The target is the disulfide bond formation protein DsbA from Streptomyces, possibly just one domain of it: MSDSSTAGPVVLDVWCELQCADCHTALADLRALRARYGDRLDVRLRHFPLDKHRHSFAAAQAAEEAVEQGQGWAYAEAVLARHAELADRGEPLLLEVARRLGLDDEEFDTALIDGRHTLIVDADQAEGKAIGVTGTPTYVIGGERLDGGKSQDGLRERVEEIADRLLAEV

Our starting nanobody, numbered sequentially along the chain: EVQLVESGGGVVQPGGSLRLSCVASRIISEYSTFAWYRQTPGNQRDWLATIYSDDDTDYADSVKGRFTVSRDNAKNTVYLQMNSLRPEDTALYYCRDVDGKYWGQGTLVTVSS

Structure prediction before any mutation:
Amino acid sequence: MSDSSTAGPVVLDVWCELQCADCHTALADLRALRARYGDRLDVRLRHFPLDKHRHSFAAAQAAEEAVEQGQGWAYAEAVLARHAELADRGEPLLLEVARRLGLDDEEFDTALIDGRHTLIVDADQAEGKAIGVTGTPTYVIGGERLDGGKSQDGLRERVEEIADRLLAEV
Amino acid sequence: EVQLVESGGGVVQPGGSLRLSCVASRIISEYSTFAWYRQTPGNQRDWLATIYSDDDTDYADSVKGRFTVSRDNAKNTVYLQMNSLRPEDTALYYCRDVDGKYWGQGTLVTVSS
């Protein structure tokens, strides 16, 4: 049997940007997946900022700073819950969310000014384009790409089917 | 990351009730999502219930209608109210921030006749 690998968790990549209303809608499913599978499913936020969303690149950098400070999902969810406000306010909202989470908002402000996360955001976007991501949210799990930008009906169930199959093969 | 301490376990008779508490070492963020799990020897932890940052909730089929998760952010505490307990609910119970890395010691619930 060639399936003796017991390596790390199954990975779900979610290509997303923080001004996106459809990404906000997806949060309920993403929270349910993280809770249900725990350590066995690694749900990763992959950045796909859109030029037409003037603050999406800055928000992606802020989300990476929150990851570095240990609260990436809490931060991304809080910003997405206020995505319309982000479109109007930009950076002040990003700093306000960091403060409400108890993060180091001086470090956040510095990170946005010096662009320290630019390469990570650019690399995520480039990888997304290379694998055919054209909108957000887009899910990738087990080699399968699932487009959630038009409809999210059945997407969580499909992700669960794939995850369960992969976890059973271990 | 936030350390969480479970308490409130004990021995109860079938059909009884128990409320578990999960106290955070730091202020619970209004954006945090917490979940309860349980584990029997030799098995993986089973997910039971989730309370989301907006206070929406979700439950495993095995406990739906009997268990209720809630939170009190002012007290940095998450609760699991367990009603209509059955012998198969006997387990070590854990709570965790959904995105956390570490497990606490848990609190033991024994349901015996």

Every structure and binding outcome here is a computer prediction, and none has been measured.

## Design 1: Ser32Ile

We begin in the binder's CDR1 with Ser32Ile, and predicted binding stays about level. A small polar side chain becomes a branched, greasy one, but neither version can be placed reliably on the target, so we have no contacts to interpret. The starting nanobody remains the parent sequence.

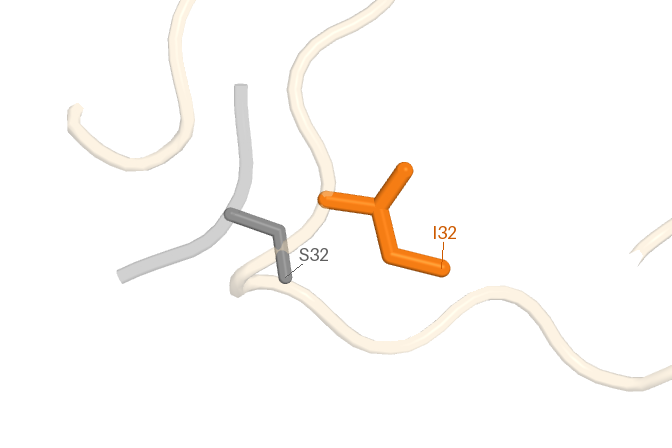
Ser32Ile has no target residue near enough to draw; in these close-ups, the old side chain is gray, the new one orange and the target blue. Each close-up shows one of several predicted models, with close polar atoms joined by dashes; the text goes by what most predictions agree on, which may be fewer bonds.

## Design 2: Ser53Ala and Val98Arg

Here's the takeaway for Ser53Ala in CDR2 with Val98Arg in CDR3: predicted binding deteriorates. One mutation removes a hydroxyl, and the other adds a long, positively charged side chain. With the docking still uncertain, we can't say which is responsible, and we keep neither.

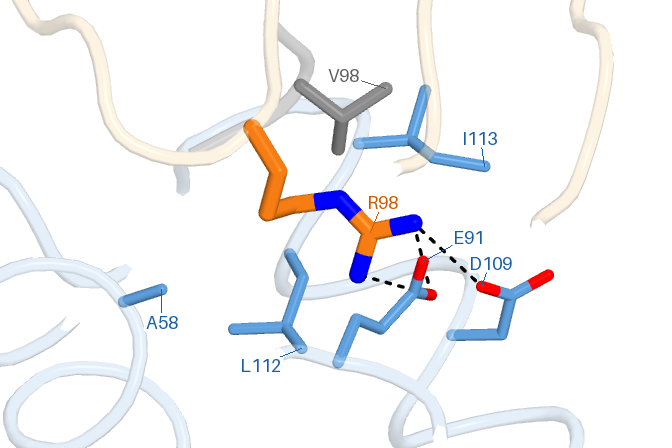
Val98Arg, with the old binder laid onto the new pose, near target Ala58, Glu91, Asp109, Leu112 and Ile113.

## Design 3: Tyr52Lys and Arg96His

The variant with Tyr52Lys in CDR2 and Arg96His in CDR3 is predicted to bind worse. It trades an aromatic ring for a positive charge, and an arginine for a shorter, mostly neutral histidine. Again there is no dependable pose to explain the result, and the parent sequence stands.

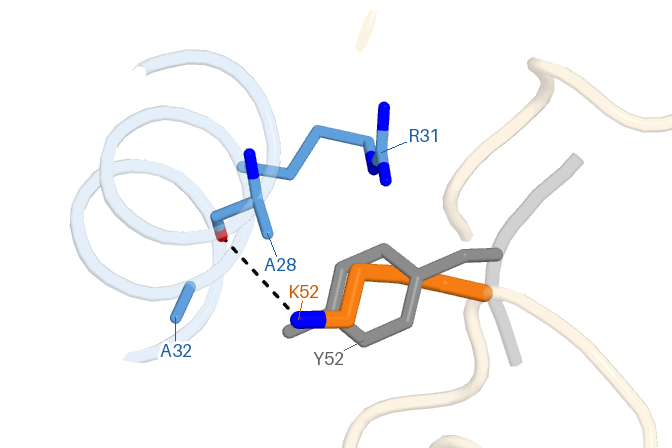
Tyr52Lys beside target Ala28, Arg31 and Ala32.

## Design 4: Thr50Ser

For Thr50Ser in CDR2, the direction of predicted binding is sharply upward. We remove a single methyl group, and a binder that had no clear placement now settles onto the target. Yet its Ser50 only grazes target Ala35, too little contact to explain the gain. Perhaps the smaller side chain lets the surrounding surface fit more closely. This becomes the parent sequence.

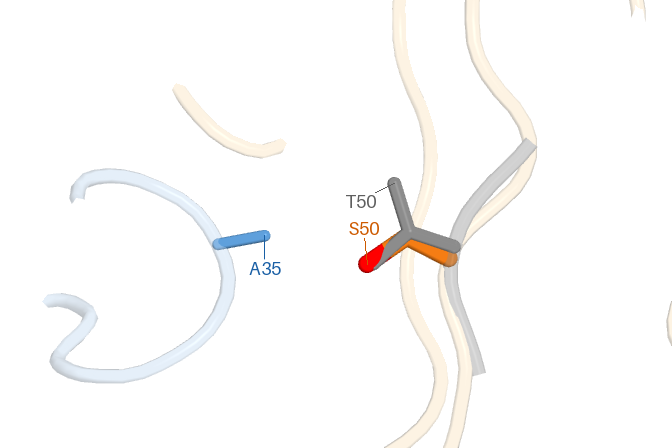
Thr50Ser next to target Ala35.

## Design 5: Asp99Tyr

The takeaway for Asp99Tyr in CDR3 is that predicted binding deteriorates badly. In the parent sequence, Asp99 forms a salt bridge with target Arg34 and rests against target Trp73. Tyrosine is bulkier and uncharged, and with it the pose becomes unreliable. That suggests the site favors a compact, acidic side chain, so we keep the aspartate.

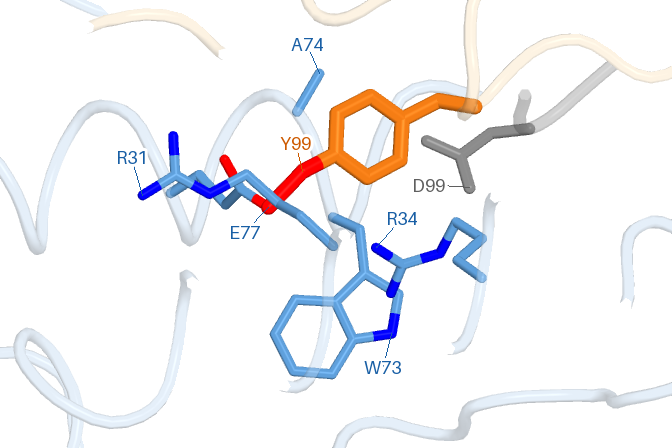
Asp99Tyr among target Arg31, Arg34, Trp73, Ala74 and Glu77.

## Design 6: Val98Leu

For the Val98Leu variant, also in CDR3, the interface is predicted to bind better. Valine lies against target Arg34 and Ala35. Leucine keeps those contacts and adds a backbone hydrogen bond to Arg34.

Now watch its neighbor. The binder's Asp99 gives up its salt bridge with Arg34, meets target Gln71, and hydrogen bonds to the backbone of target Trp73 and Ala74. The longer leucine may seat the loop so that this carboxylate can reach the backbone NH groups. We carry Leu98 forward.

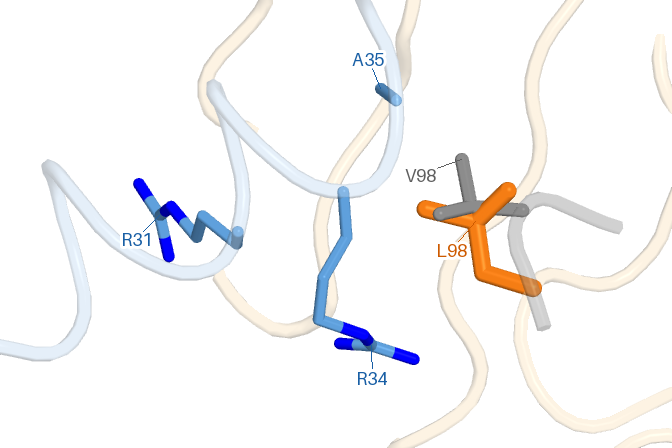
Val98Leu against target Arg31, Arg34 and Ala35.

## Design 7: Leu98Ser

With Leu98Ser, predicted binding heads steeply downward. The backbone hydrogen bond to target Arg34 survives, but the side-chain packing against Arg34 and Ala35 goes. Elsewhere, binder Tyr37 loses its hydrogen bond to the Ala35 backbone, and binder Asp56 loses its salt bridge with target Arg31. New CDR1 contacts with target Glu77, Arg82 and Arg100 don't compensate. Leucine's nonpolar bulk seems to matter, and it stays.

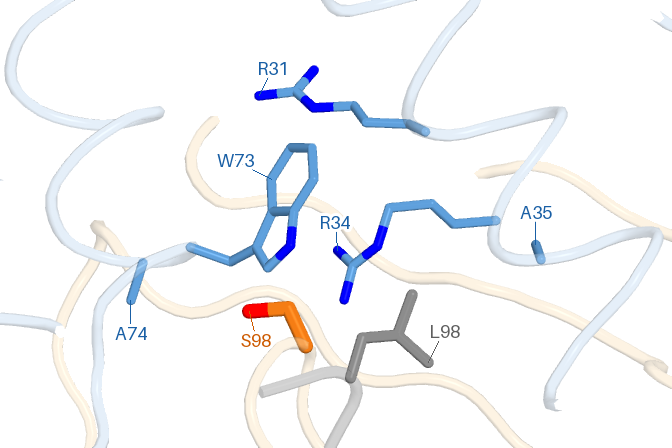
Leu98Ser with target Arg31, Arg34, Ala35, Trp73 and Ala74.

## Design 8: Arg96Gly and Leu98Gly

What do we take from Arg96Gly with Leu98Gly, both in CDR3? Predicted binding deteriorates sharply. Binder position 96 loses its salt bridge with target Asp39, while position 98 leaves target Arg34 and Ala35 and merely brushes Gly70 and Gln71.

The pose shifts, adding CDR1 contacts but pulling the binder's framework residues Tyr37 and Trp47 off target Ala35 and Arg36. Glycines remove side chains and probably loosen the loop, though we can't divide the blame between them. Both are dropped.

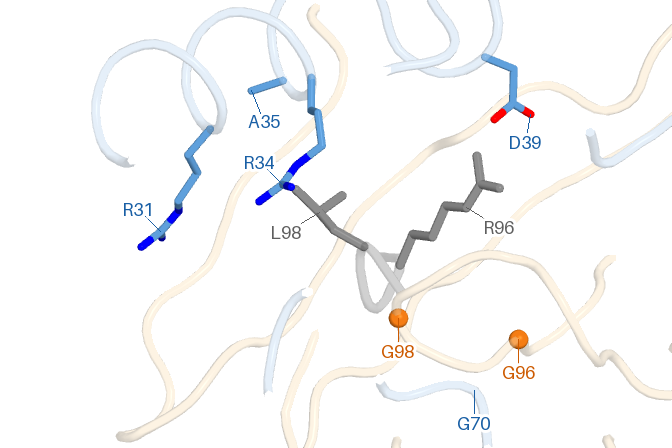
Leu98Gly and Arg96Gly with target Arg31, Arg34, Ala35, Asp39 and Gly70.

## Design 9: Tyr31Glu

The Tyr31Glu variant, in CDR1, is predicted to bind far worse. Tyrosine lies against target Ala78 and Leu101. Glutamate still touches both and even adds a salt bridge with target Arg100, so the contacts alone don't explain the loss. A plausible reading is that a broad ring covers this nonpolar patch well, whereas a carboxylate pays heavily to shed its water there. We keep Tyr31.

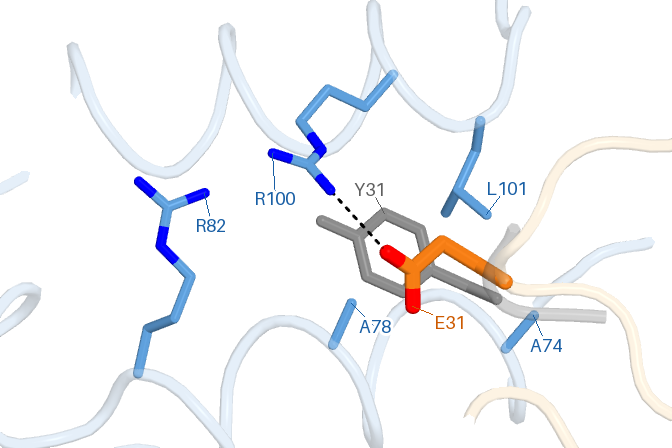
Tyr31Glu among target Ala74, Ala78, Arg82, Arg100 and Leu101.

## Design 10: Tyr52His and Leu98Ser

Pair Tyr52His in CDR2 with Leu98Ser in CDR3, and predicted binding goes sharply downward. In the parent sequence, Tyr52 leans on target Arg31 and Leu98 on target Arg34 and Ala35. The variant can't be docked with any certainty. Leu98Ser was already very costly alone, so we learn little about the histidine, and keep neither mutation.

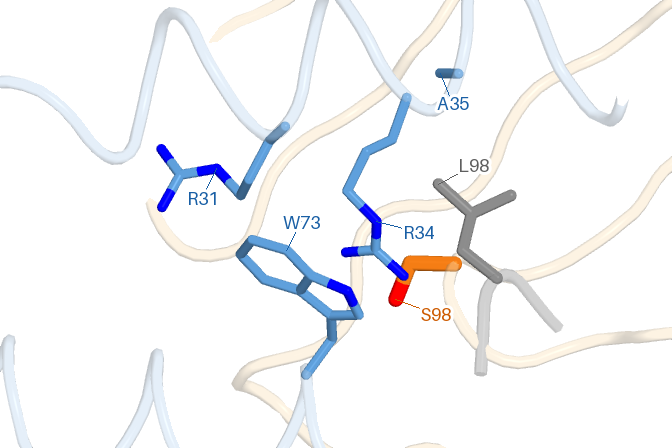
Leu98Ser near target Arg31, Arg34, Ala35 and Trp73.

## Design 11: Asp99Trp

Here's the takeaway for Asp99Trp: binding is expected to deteriorate. Aspartate hydrogen bonds to the backbone of target Gly72, Trp73 and Ala74. Tryptophan loses those bonds, instead spreading across target Leu30, Arg31, Arg34, Val43, Trp73 and Glu77 and hydrogen bonding to Glu77.

But the pose moves, and binder Tyr37, Trp47 and Asp54 lose their contacts with target Ala35, Arg36 and Arg31. The large ring apparently finds room at the expense of the wider interface. Asp99 stays.

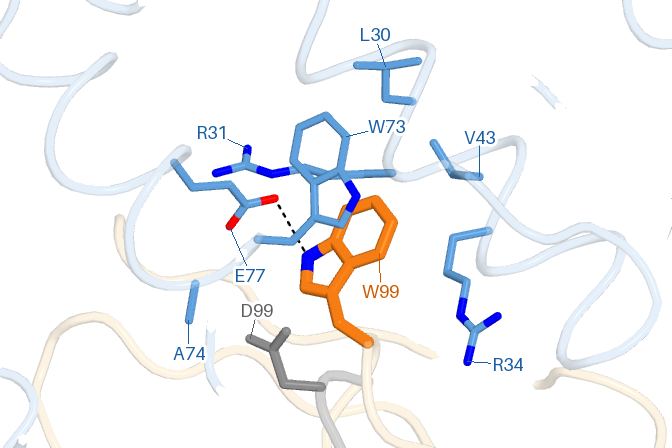
Asp99Trp among target Leu30, Arg31, Arg34, Val43, Trp73, Ala74 and Glu77.

## Design 12: Glu30Tyr

For the Glu30Tyr variant, in CDR1, predicted binding is hardly any different. Glutamate forms a salt bridge with target Arg100, and tyrosine finds no lasting partner. So that bridge seems to contribute little, perhaps because water competes for both charges. With no gain, we leave the parent sequence unchanged.

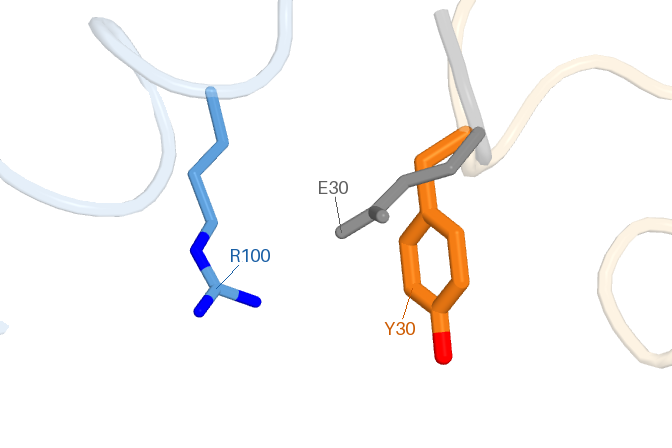
Glu30Tyr beside target Arg100.

## Design 13: Asp99Thr

For Asp99Thr, the predicted direction is steeply downward. Aspartate's grip on the target backbone from Gly72 to Ala74 gives way to an uncertain pose. Threonine is small and polar, so excess bulk can't be the whole story at this position. Tyrosine, tryptophan and threonine all lack the carboxylate, which is probably what the site needs. We retain Asp99.

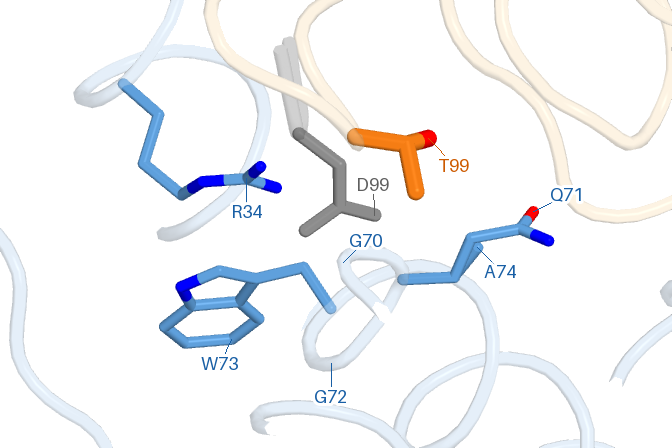
Asp99Thr, laid onto the earlier design's pose, with target Arg34, Gly70, Gln71, Gly72, Trp73 and Ala74.

## Design 14: Tyr52His and Leu98Ile

The takeaway for Tyr52His with Leu98Ile is a large drop in predicted binding. Histidine still touches target Arg31 and adds Ala32. Isoleucine contacts target Arg31, Arg34 and Ala35, but lacks leucine's backbone hydrogen bond to Arg34.

The pose shifts, and although salt bridges form elsewhere, binder Asp54 and Asp56 lose theirs with target Arg31, and binder Tyr31 leaves target Leu101. Isoleucine branches near the backbone, as valine does, which may seat the loop less well. The histidine could equally be responsible, and we discard both.

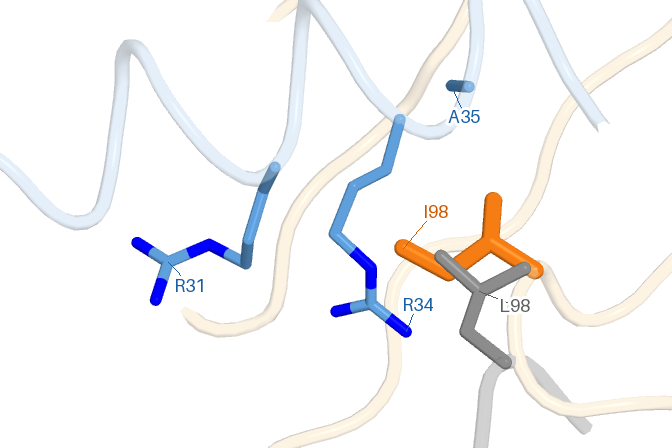
Leu98Ile against target Arg31, Arg34 and Ala35.

## Design 15: Asp58Ser

The Asp58Ser variant, in CDR2, is expected to bind much worse. Aspartate forms a salt bridge with target Arg36. Serine is shorter and neutral, and the binder no longer has a trustworthy placement. Negative charge likely helps against this arginine-rich helix, so Asp58 stays.

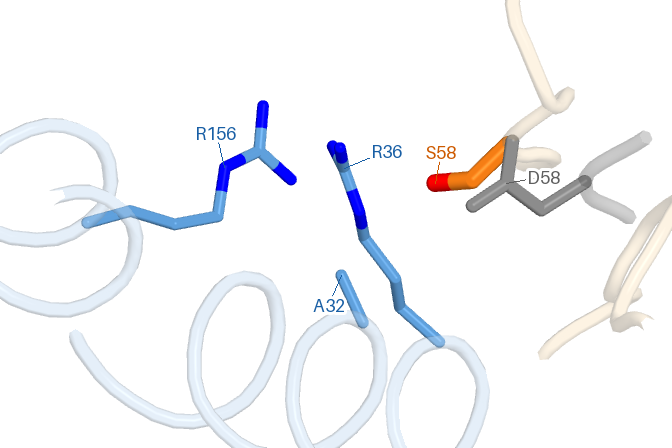
Asp58Ser with target Ala32, Arg36 and Arg156.

## Design 16: Ser32Ile and Thr33Ser

With Ser32Ile and Thr33Ser together in CDR1, predicted binding moves upward. Where Ser32 only skimmed target Gln71, isoleucine nestles against Gln71 and Leu101. Binder position 33 makes only glancing contact with target Glu77, before and after. Binder Glu1, Ser29 and Tyr31 also gain hydrogen bonds, to the target's Gly70 backbone, Arg100 backbone and Arg82, respectively.

The added nonpolar contact is an appealing explanation. But Ser32Ile alone made little difference in the starting sequence, and neither mutation is tested singly in this one, so the credit belongs to the pair. We keep both.

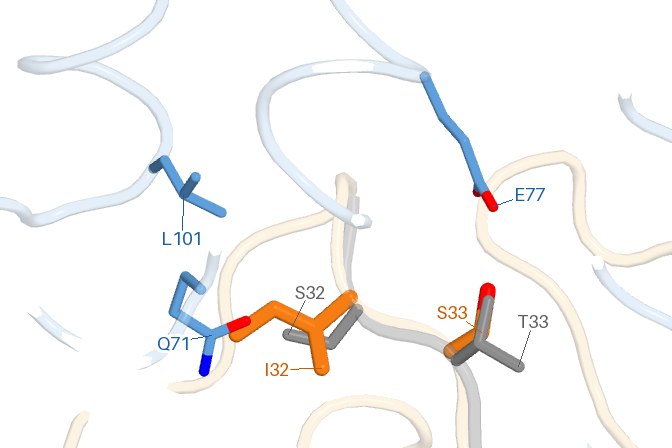
Ser32Ile and Thr33Ser with target Gln71, Glu77 and Leu101.

## What this target wants

The best design combines Ser32Ile, Thr33Ser, Thr50Ser and Val98Leu, has a confidently modelled interface, and is predicted to bind far better than the start: EVQLVESGGGVVQPGGSLRLSCVASRIISEYISFAWYRQTPGNQRDWLASIYSDDDTDYADSVKGRFTVSRDNAKNTVYLQMNSLRPEDTALYYCRDLDGKYWGQGTLVTVSS

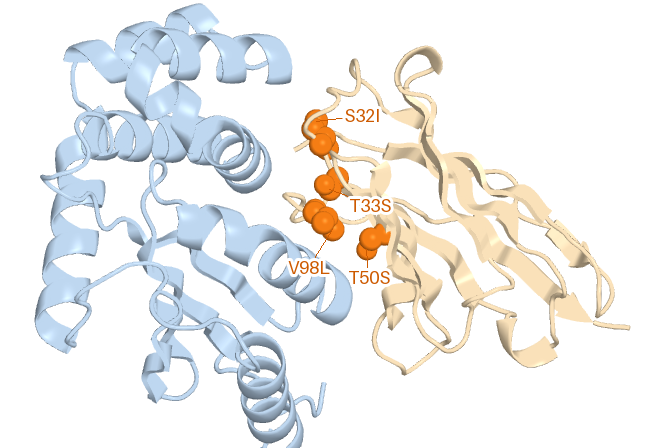
The whole final complex, with the target pale blue, the binder pale orange and the side chains that differ from the start as orange spheres.

In CDR3, the predictions favor leucine at 98, against target Ala35 and backbone-bonded to Arg34, and aspartate at 99, bonded to the target backbone from Gly72 to Ala74. Binder Arg96 pairs with target Asp39, though it is never tested alone.

In CDR1, they favor an aromatic Tyr31 over target Ala78, Val97, Arg100 and Leu101, with Ile32 and Ser33 taken together. Glu30's salt bridge appears dispensable.

In CDR2, they favor a small serine at 50 and aspartate at 58, although the Asp58 salt bridge is not among the final contacts. Binder Tyr52, Asp54 and Asp56 gather around target Arg31, while framework Tyr37, Trp47 and Trp103 meet target Ala35, Arg36 and Asp39.

The predictions argue against shrinking binder Leu98, removing the acid at 58 or 99, or putting one at 31. They also caution us against prizing a new local contact when it comes with a shift that breaks the rest of the interface.